Designing a minibinder against a thiamine-binding protein domain

A binder at this site has to satisfy two kinds of surface at once. The target, a thiamine-binding protein domain-containing protein from Thermoactinomycetaceae, presents a strand whose backbone can take hydrogen bonds and, beside it, a helix that mixes nonpolar and charged side chains. The binding calls here rest on how modelled interfaces score, so structures and outcomes alike are computed rather than measured.

Target sequence: MPLMEISVVPVGRESGSFSDVIREICMTVEEHGMKYQLTPTATVIEGDVEPLLRLAGDIHRRSFRKGVDRVVTALTIDDRNDEPMEMDTQVSKVRGDAGR

Starting minibinder, 74 residues: GDDDDDDDKVLYTLVIIIKIGNRDPIVLYTEIEVDEDDEEEADKAIDELFEEAIEIVKDENDPVTVTLSSTKNN

The binder's third strand pairs with the target's strand from Asp69 to Ile77, while its helix lies against the target's helix from Glu50 to Arg61. All mutations are in the binder. Each mutant is built from and compared with the working design, the best so far, which is initially the starting sequence.

The Asp43Glu and Val66Thr mutant is predicted to be less able to bind the target. Glu43 rests against the target's Arg61, giving up the salt bridge Asp43 makes to Arg65. Val66 touches the target's Leu75 and pairs with its backbone, whereas the polar Thr66 keeps no lasting contact. The binder also docks differently, so these losses may partly reflect the new pose. Neither mutation is kept.

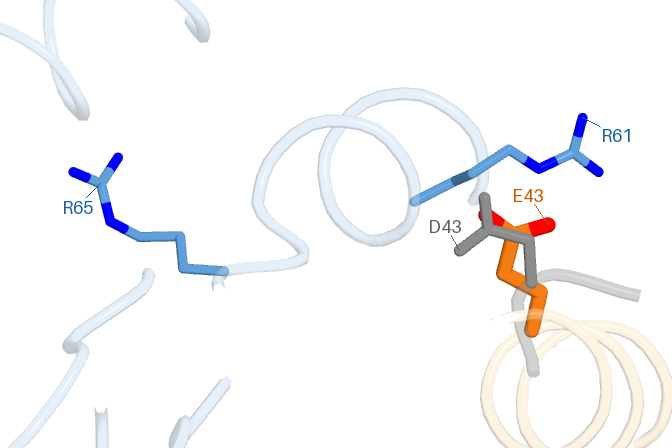
Asp43Glu near target Arg61 and Arg65, with the old side chain gray, the new one orange and target residues blue. The close-ups each come from a single predicted structure, whose polar contacts are dashed; a bond that most other predictions lack is treated as absent in the text.

Val64Ile with Ser69Thr makes predicted binding stronger. Both lie in the binder's third strand, and Ile64 retains the backbone hydrogen bond to the target's Ile77. Ser69 only grazes the target, but Thr69 sits against Arg70 and Val72. Threonine's extra methyl group and preference for strands may help, though its effect is not separated from that of Ile64. The working design takes both.

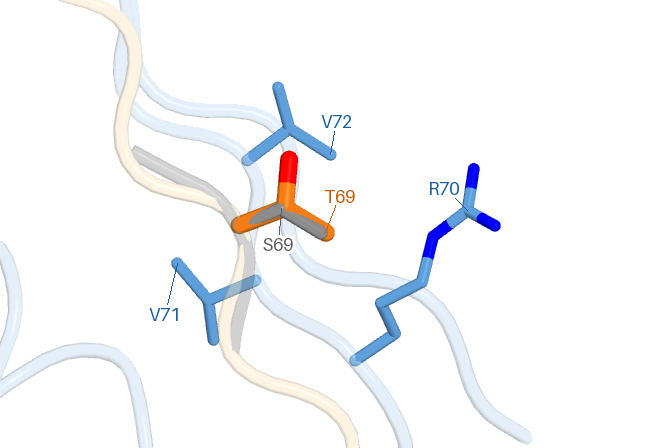
Ser69Thr beside target Arg70, Val71 and Val72.

Glu39Lys with Ala42Val likely favors complex formation in the model. Neither of these binder helix positions holds a steady contact beforehand. Lys39 now hydrogen-bonds to the backbone of the target's Arg61, and Val42 reaches Phe64. A longer, positive side chain suits a backbone carbonyl and a larger nonpolar one suits an aromatic ring, so either could contribute. Both are carried forward.

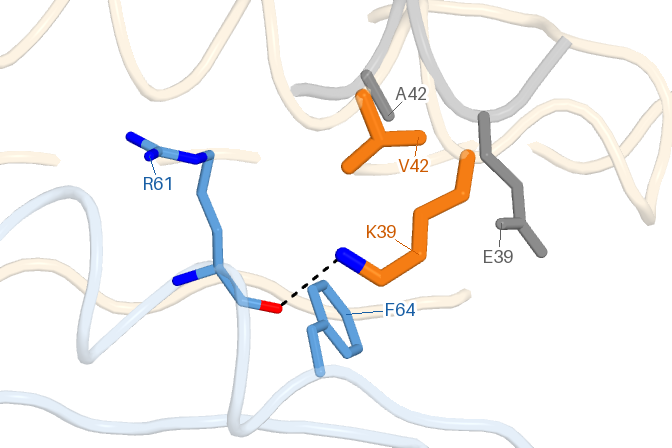
Glu39Lys and Ala42Val with target Arg61 and Phe64.

In the presence of Asp47Thr, Glu51Asp, Thr69Ile and Ser70Phe, predicted binding appears greatly diminished. On the binder's helix, Thr47 loses the salt bridge to the target's Arg61, while Asp51 keeps the one to Arg54. On the strand, Ile69 makes the same contacts as threonine. Phe70 still meets the target's His60 and Phe64 but cannot supply serine's hydrogen bond to His60. A bulky ring in that polar spot is a plausible cause, though unproven, and all four are dropped.

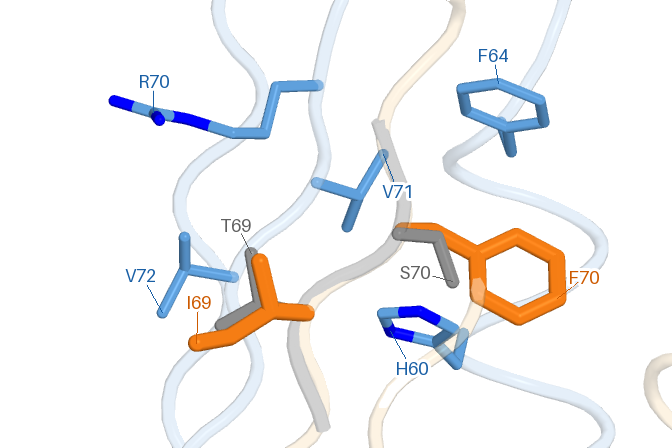
Ser70Phe and Thr69Ile among target His60, Phe64, Arg70, Val71 and Val72.

The Asp6Gly and Asp47Thr variant is expected to leave the binder about as able to bind. Position 6 is in a loop with no steady target contact. Thr47 replaces the salt bridge to the target's Arg61 with a hydrogen bond, which suggests that a neutral polar group can serve here. The working design is unchanged.

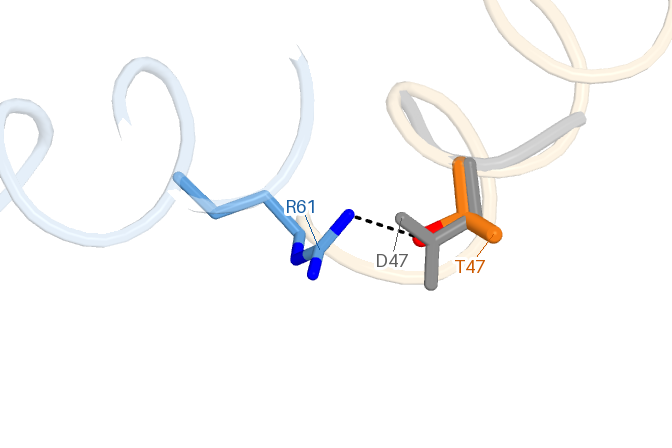
Asp47Thr next to target Arg61.

Val66Tyr with Leu68Tyr makes predicted binding far weaker. In the working design, these strand residues touch the target's Leu75 and His60, respectively, and pair with the backbone of Leu75 and Thr73. The mutant cannot be placed on the target with confidence, so its contacts are unknown. Two tyrosines may be too large for the space between the target's strand and helix. Both are discarded.

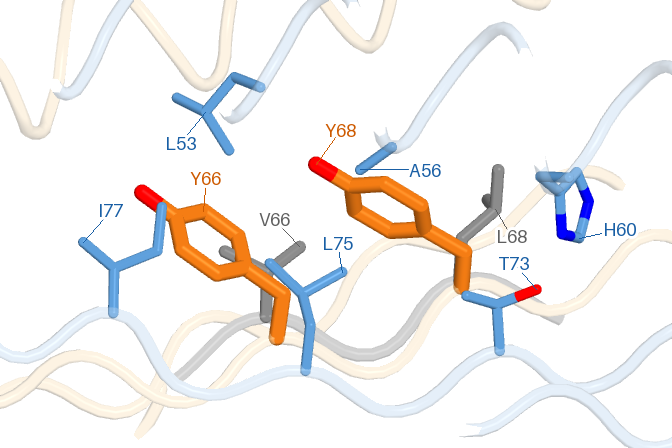
Val66Tyr and Leu68Tyr with target Leu53, Ala56, His60, Thr73, Leu75 and Ile77.

Glu51Ala with Val57Ile likely leaves modelled complex formation about the same. Ala51 gives up the salt bridge to the target's Arg54, while Ile57, further along the binder's helix, reaches Leu53, which valine only brushes. The changes may offset each other, or both may matter little. Neither is kept.

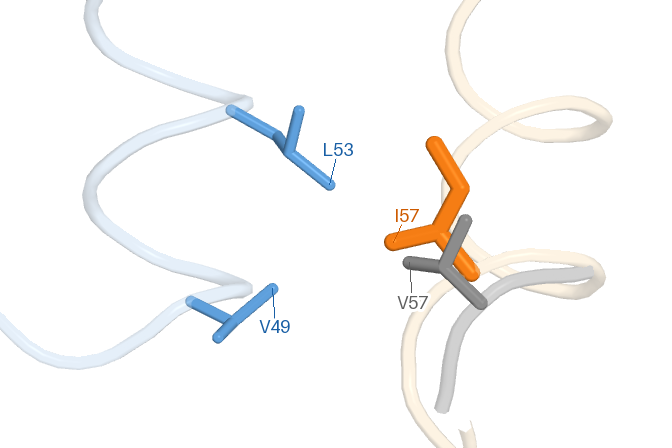
Val57Ile near target Val49 and Leu53.

In the presence of Tyr12Phe, Val34Ala, Asp47Thr and Val57Thr, predicted binding appears enhanced. Phe12, in the binder's first strand, meets the target's Phe64 as tyrosine does. Position 34, in the second strand, makes no steady contact, and position 57 still only skims the target's Val49 and Leu53. Thr47 again trades a salt bridge for a hydrogen bond to Arg61. These contacts do not explain the gain, but all four mutations enter the working design.

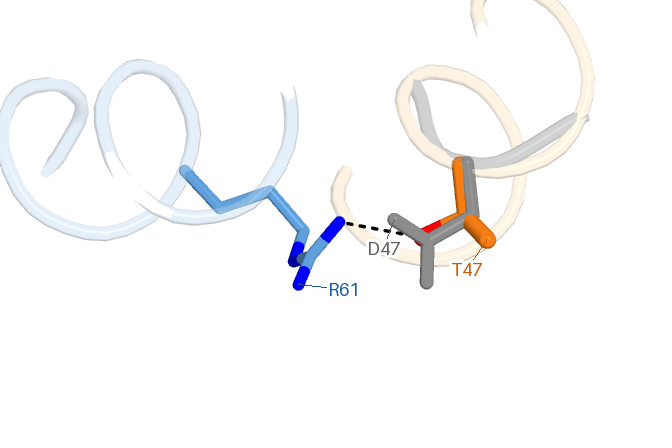
Asp47Thr with target Arg61.

The Glu51Asp and Leu68Glu variant is predicted to be far less able to bind. Asp51 loses the target's Arg54, and Glu68 loses both the contact with His60 and the backbone pairing with Thr73. The pose shifts, releasing the target's Ile77 and Asp78 and bringing the binder's first strand against Asp69. Since the earlier Ala51 mutant tolerates losing the Arg54 bridge, the likelier cause is a charge in place of the nonpolar Leu68. Both are rejected.

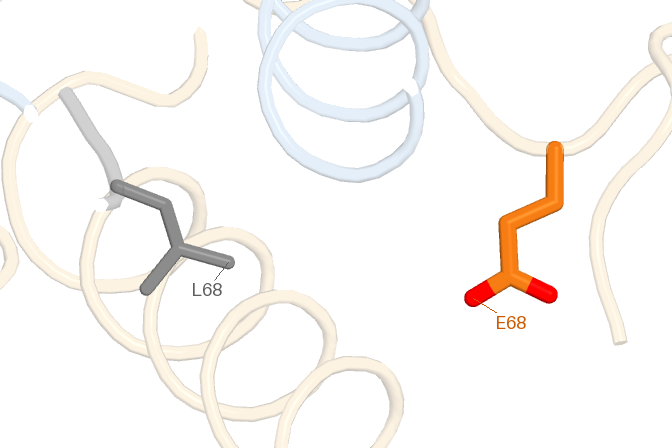
Leu68Glu, with the old binder laid onto the new pose and no target residue close enough to draw.

Glu40Val with Val66Ile makes predicted binding little different. Position 40, on the binder's helix, has no steady target contact with either residue. Ile66 preserves valine's contacts with the target's Leu75 and extends to Leu53, so the extra carbon seems to fit without clear benefit. The working design stays as it is.

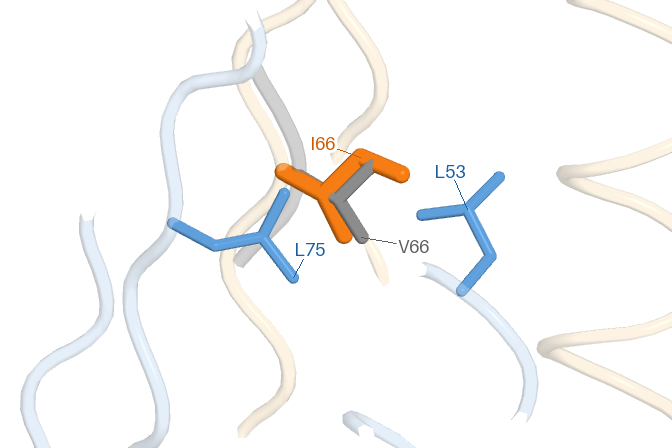
Val66Ile beside target Leu53 and Leu75.

Val66Leu with Thr71Asp likely disfavors complex formation in the model. Leu66 keeps the side-chain and backbone contacts with the target's Leu75. Asp71 turns a hydrogen bond to the target's Arg70 into a salt bridge, while binder Thr69 loses touch with Val72. Both mutations remove a beta-branched residue, the kind that strands favor, which may outweigh the new charge pair. Neither is adopted.

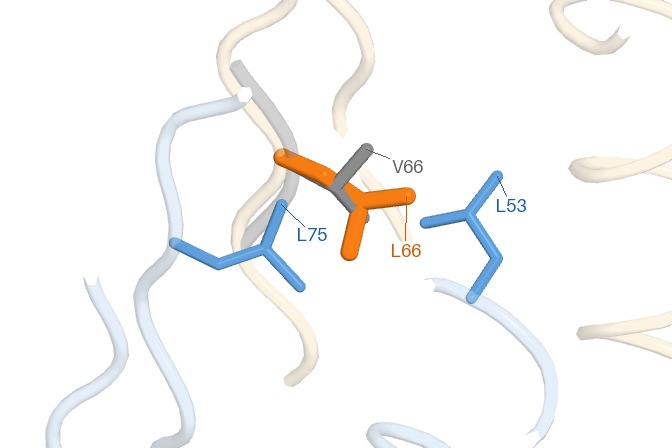
Val66Leu with target Leu53 and Leu75.

In the presence of Asn22Asp and Thr30Glu, predicted binding appears essentially unaffected. These positions, in a binder loop and the second strand, make no steady target contact before or after, so the added negative charge probably has little to act on. They are not carried forward.

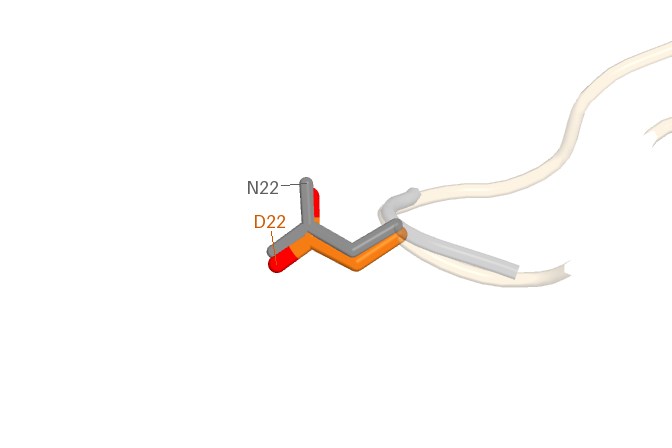
Asn22Asp, with no target residue near enough to draw.

The variant with Ala53Val, Ile54Thr, Pro63Ile and Val66Ile is expected to be less able to bind. On the binder's helix, Val53 gains contact with the target's Leu53, but Thr54 retains only Glu50, losing isoleucine's contacts with Leu53 and Arg54. The salt bridge from binder Glu51 also disappears. In the loop, Ile63 meets the target's Arg80 instead of Asp78, while Ile66 still holds Leu75. The smaller, polar residue at 54 is a reasonable suspect, though it is not isolated. None is kept.

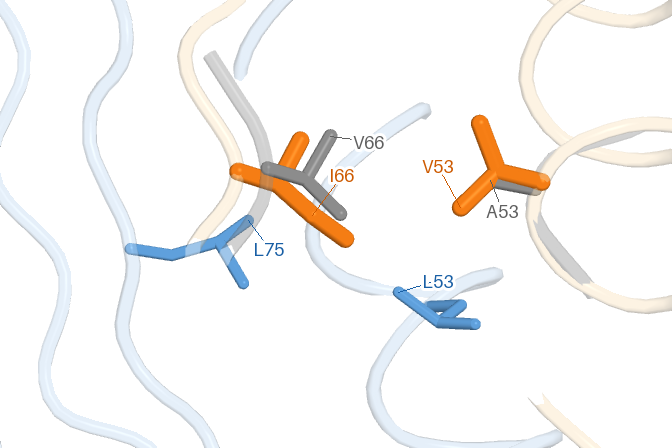
Val66Ile and Ala53Val near target Leu53 and Leu75.

Ala45Val with Val66Ile leaves predicted binding much the same. Helix position 45 has no steady target contact either way, and Ile66 again adds the target's Leu53 to its contact with Leu75. Isoleucine and valine look interchangeable at 66, and the working design is retained.

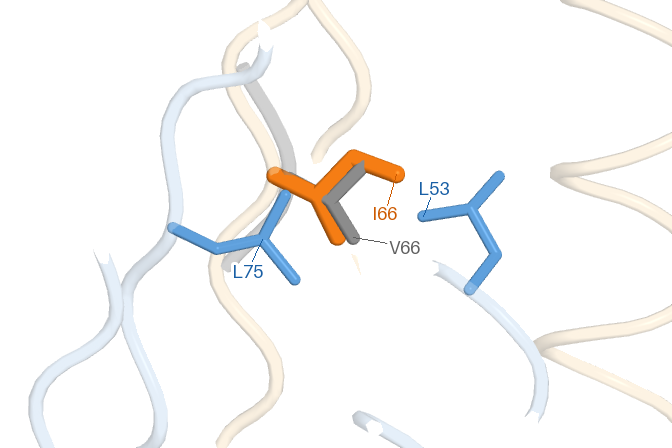
Val66Ile against target Leu53 and Leu75.

Lys39Arg, Pro63Leu, Ile64Val and Leu68Tyr together likely disfavor modelled complex formation by a wide margin. Arg39 hydrogen-bonds to the target's backbone at Phe64 and Arg65 rather than Arg61 and Phe64. Leu63 adds contact with Thr76, and Val64 keeps the pairing with Ile77. Tyr68 reaches the target's Ala56 and Thr73 as well as His60, but binder Ile46 and Ser70 no longer lie against His60. The ring may crowd its neighbors, consistent with the earlier double tyrosine mutant. All four are dropped.

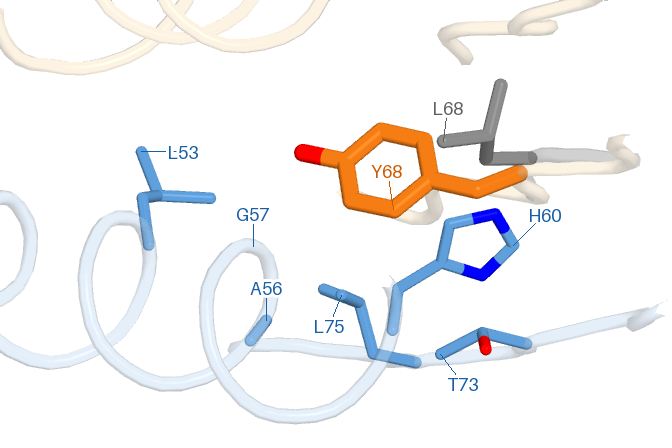
Leu68Tyr among target Leu53, Ala56, Gly57, His60, Thr73 and Leu75.

In the presence of Phe12His and Val66Ile, predicted binding appears diminished. His12 still touches the target's Phe64, and Ile66 meets Leu53 and Leu75. Because Ile66 appears in two neutral mutants, histidine is the likelier cause, perhaps because its smaller, more polar ring is a poorer partner for Phe64. Neither is kept.

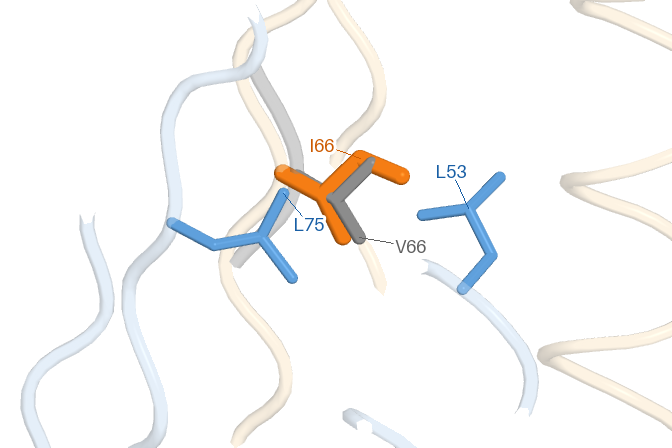
Val66Ile with target Leu53 and Leu75.

The best design overall is the eighth mutant, which carries Tyr12Phe, Val34Ala, Glu39Lys, Ala42Val, Asp47Thr, Val57Thr, Val64Ile and Ser69Thr. It is predicted to bind far better than the start, with a confidently modelled interface.

Final sequence: GDDDDDDDKVLFTLVIIIKIGNRDPIVLYTEIEADEDDKEEVDKAITELFEEAIEITKDENDPITVTLTSTKNN

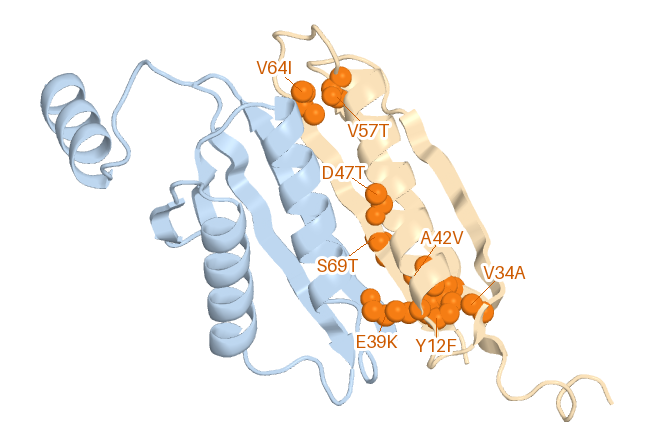
The final complex, with the target pale blue, the binder pale orange and side chains that differ from the start as orange spheres.

The predictions favor a binder strand that pairs with the target's backbone through positions 64, 66, 68, 70 and 72. Its preferred side chains are modest in size: valine or isoleucine at 66 against target Leu75, leucine at 68 and serine at 70 against His60, and threonines at 69 and 71 beside Arg70. The target's Phe64 is best served by phenylalanine at 12 and valine at 42. On the binder's helix, the favored arrangement has Lys39 reaching the target's backbone, Thr47 hydrogen-bonding to Arg61, and nonpolar Ile46, Phe50 and Ile54 covering the target's helix.

Because every mutant combines mutations, the cautions are inferences. The predictions argue against aromatic rings at binder positions 66, 68 and 70, a charge at 68, threonine at 54 or 66, histidine at 12, and leucine at 66 together with aspartate at 71. Salt bridges from positions 47 and 51 seem less important than a well-fitted, fully paired strand.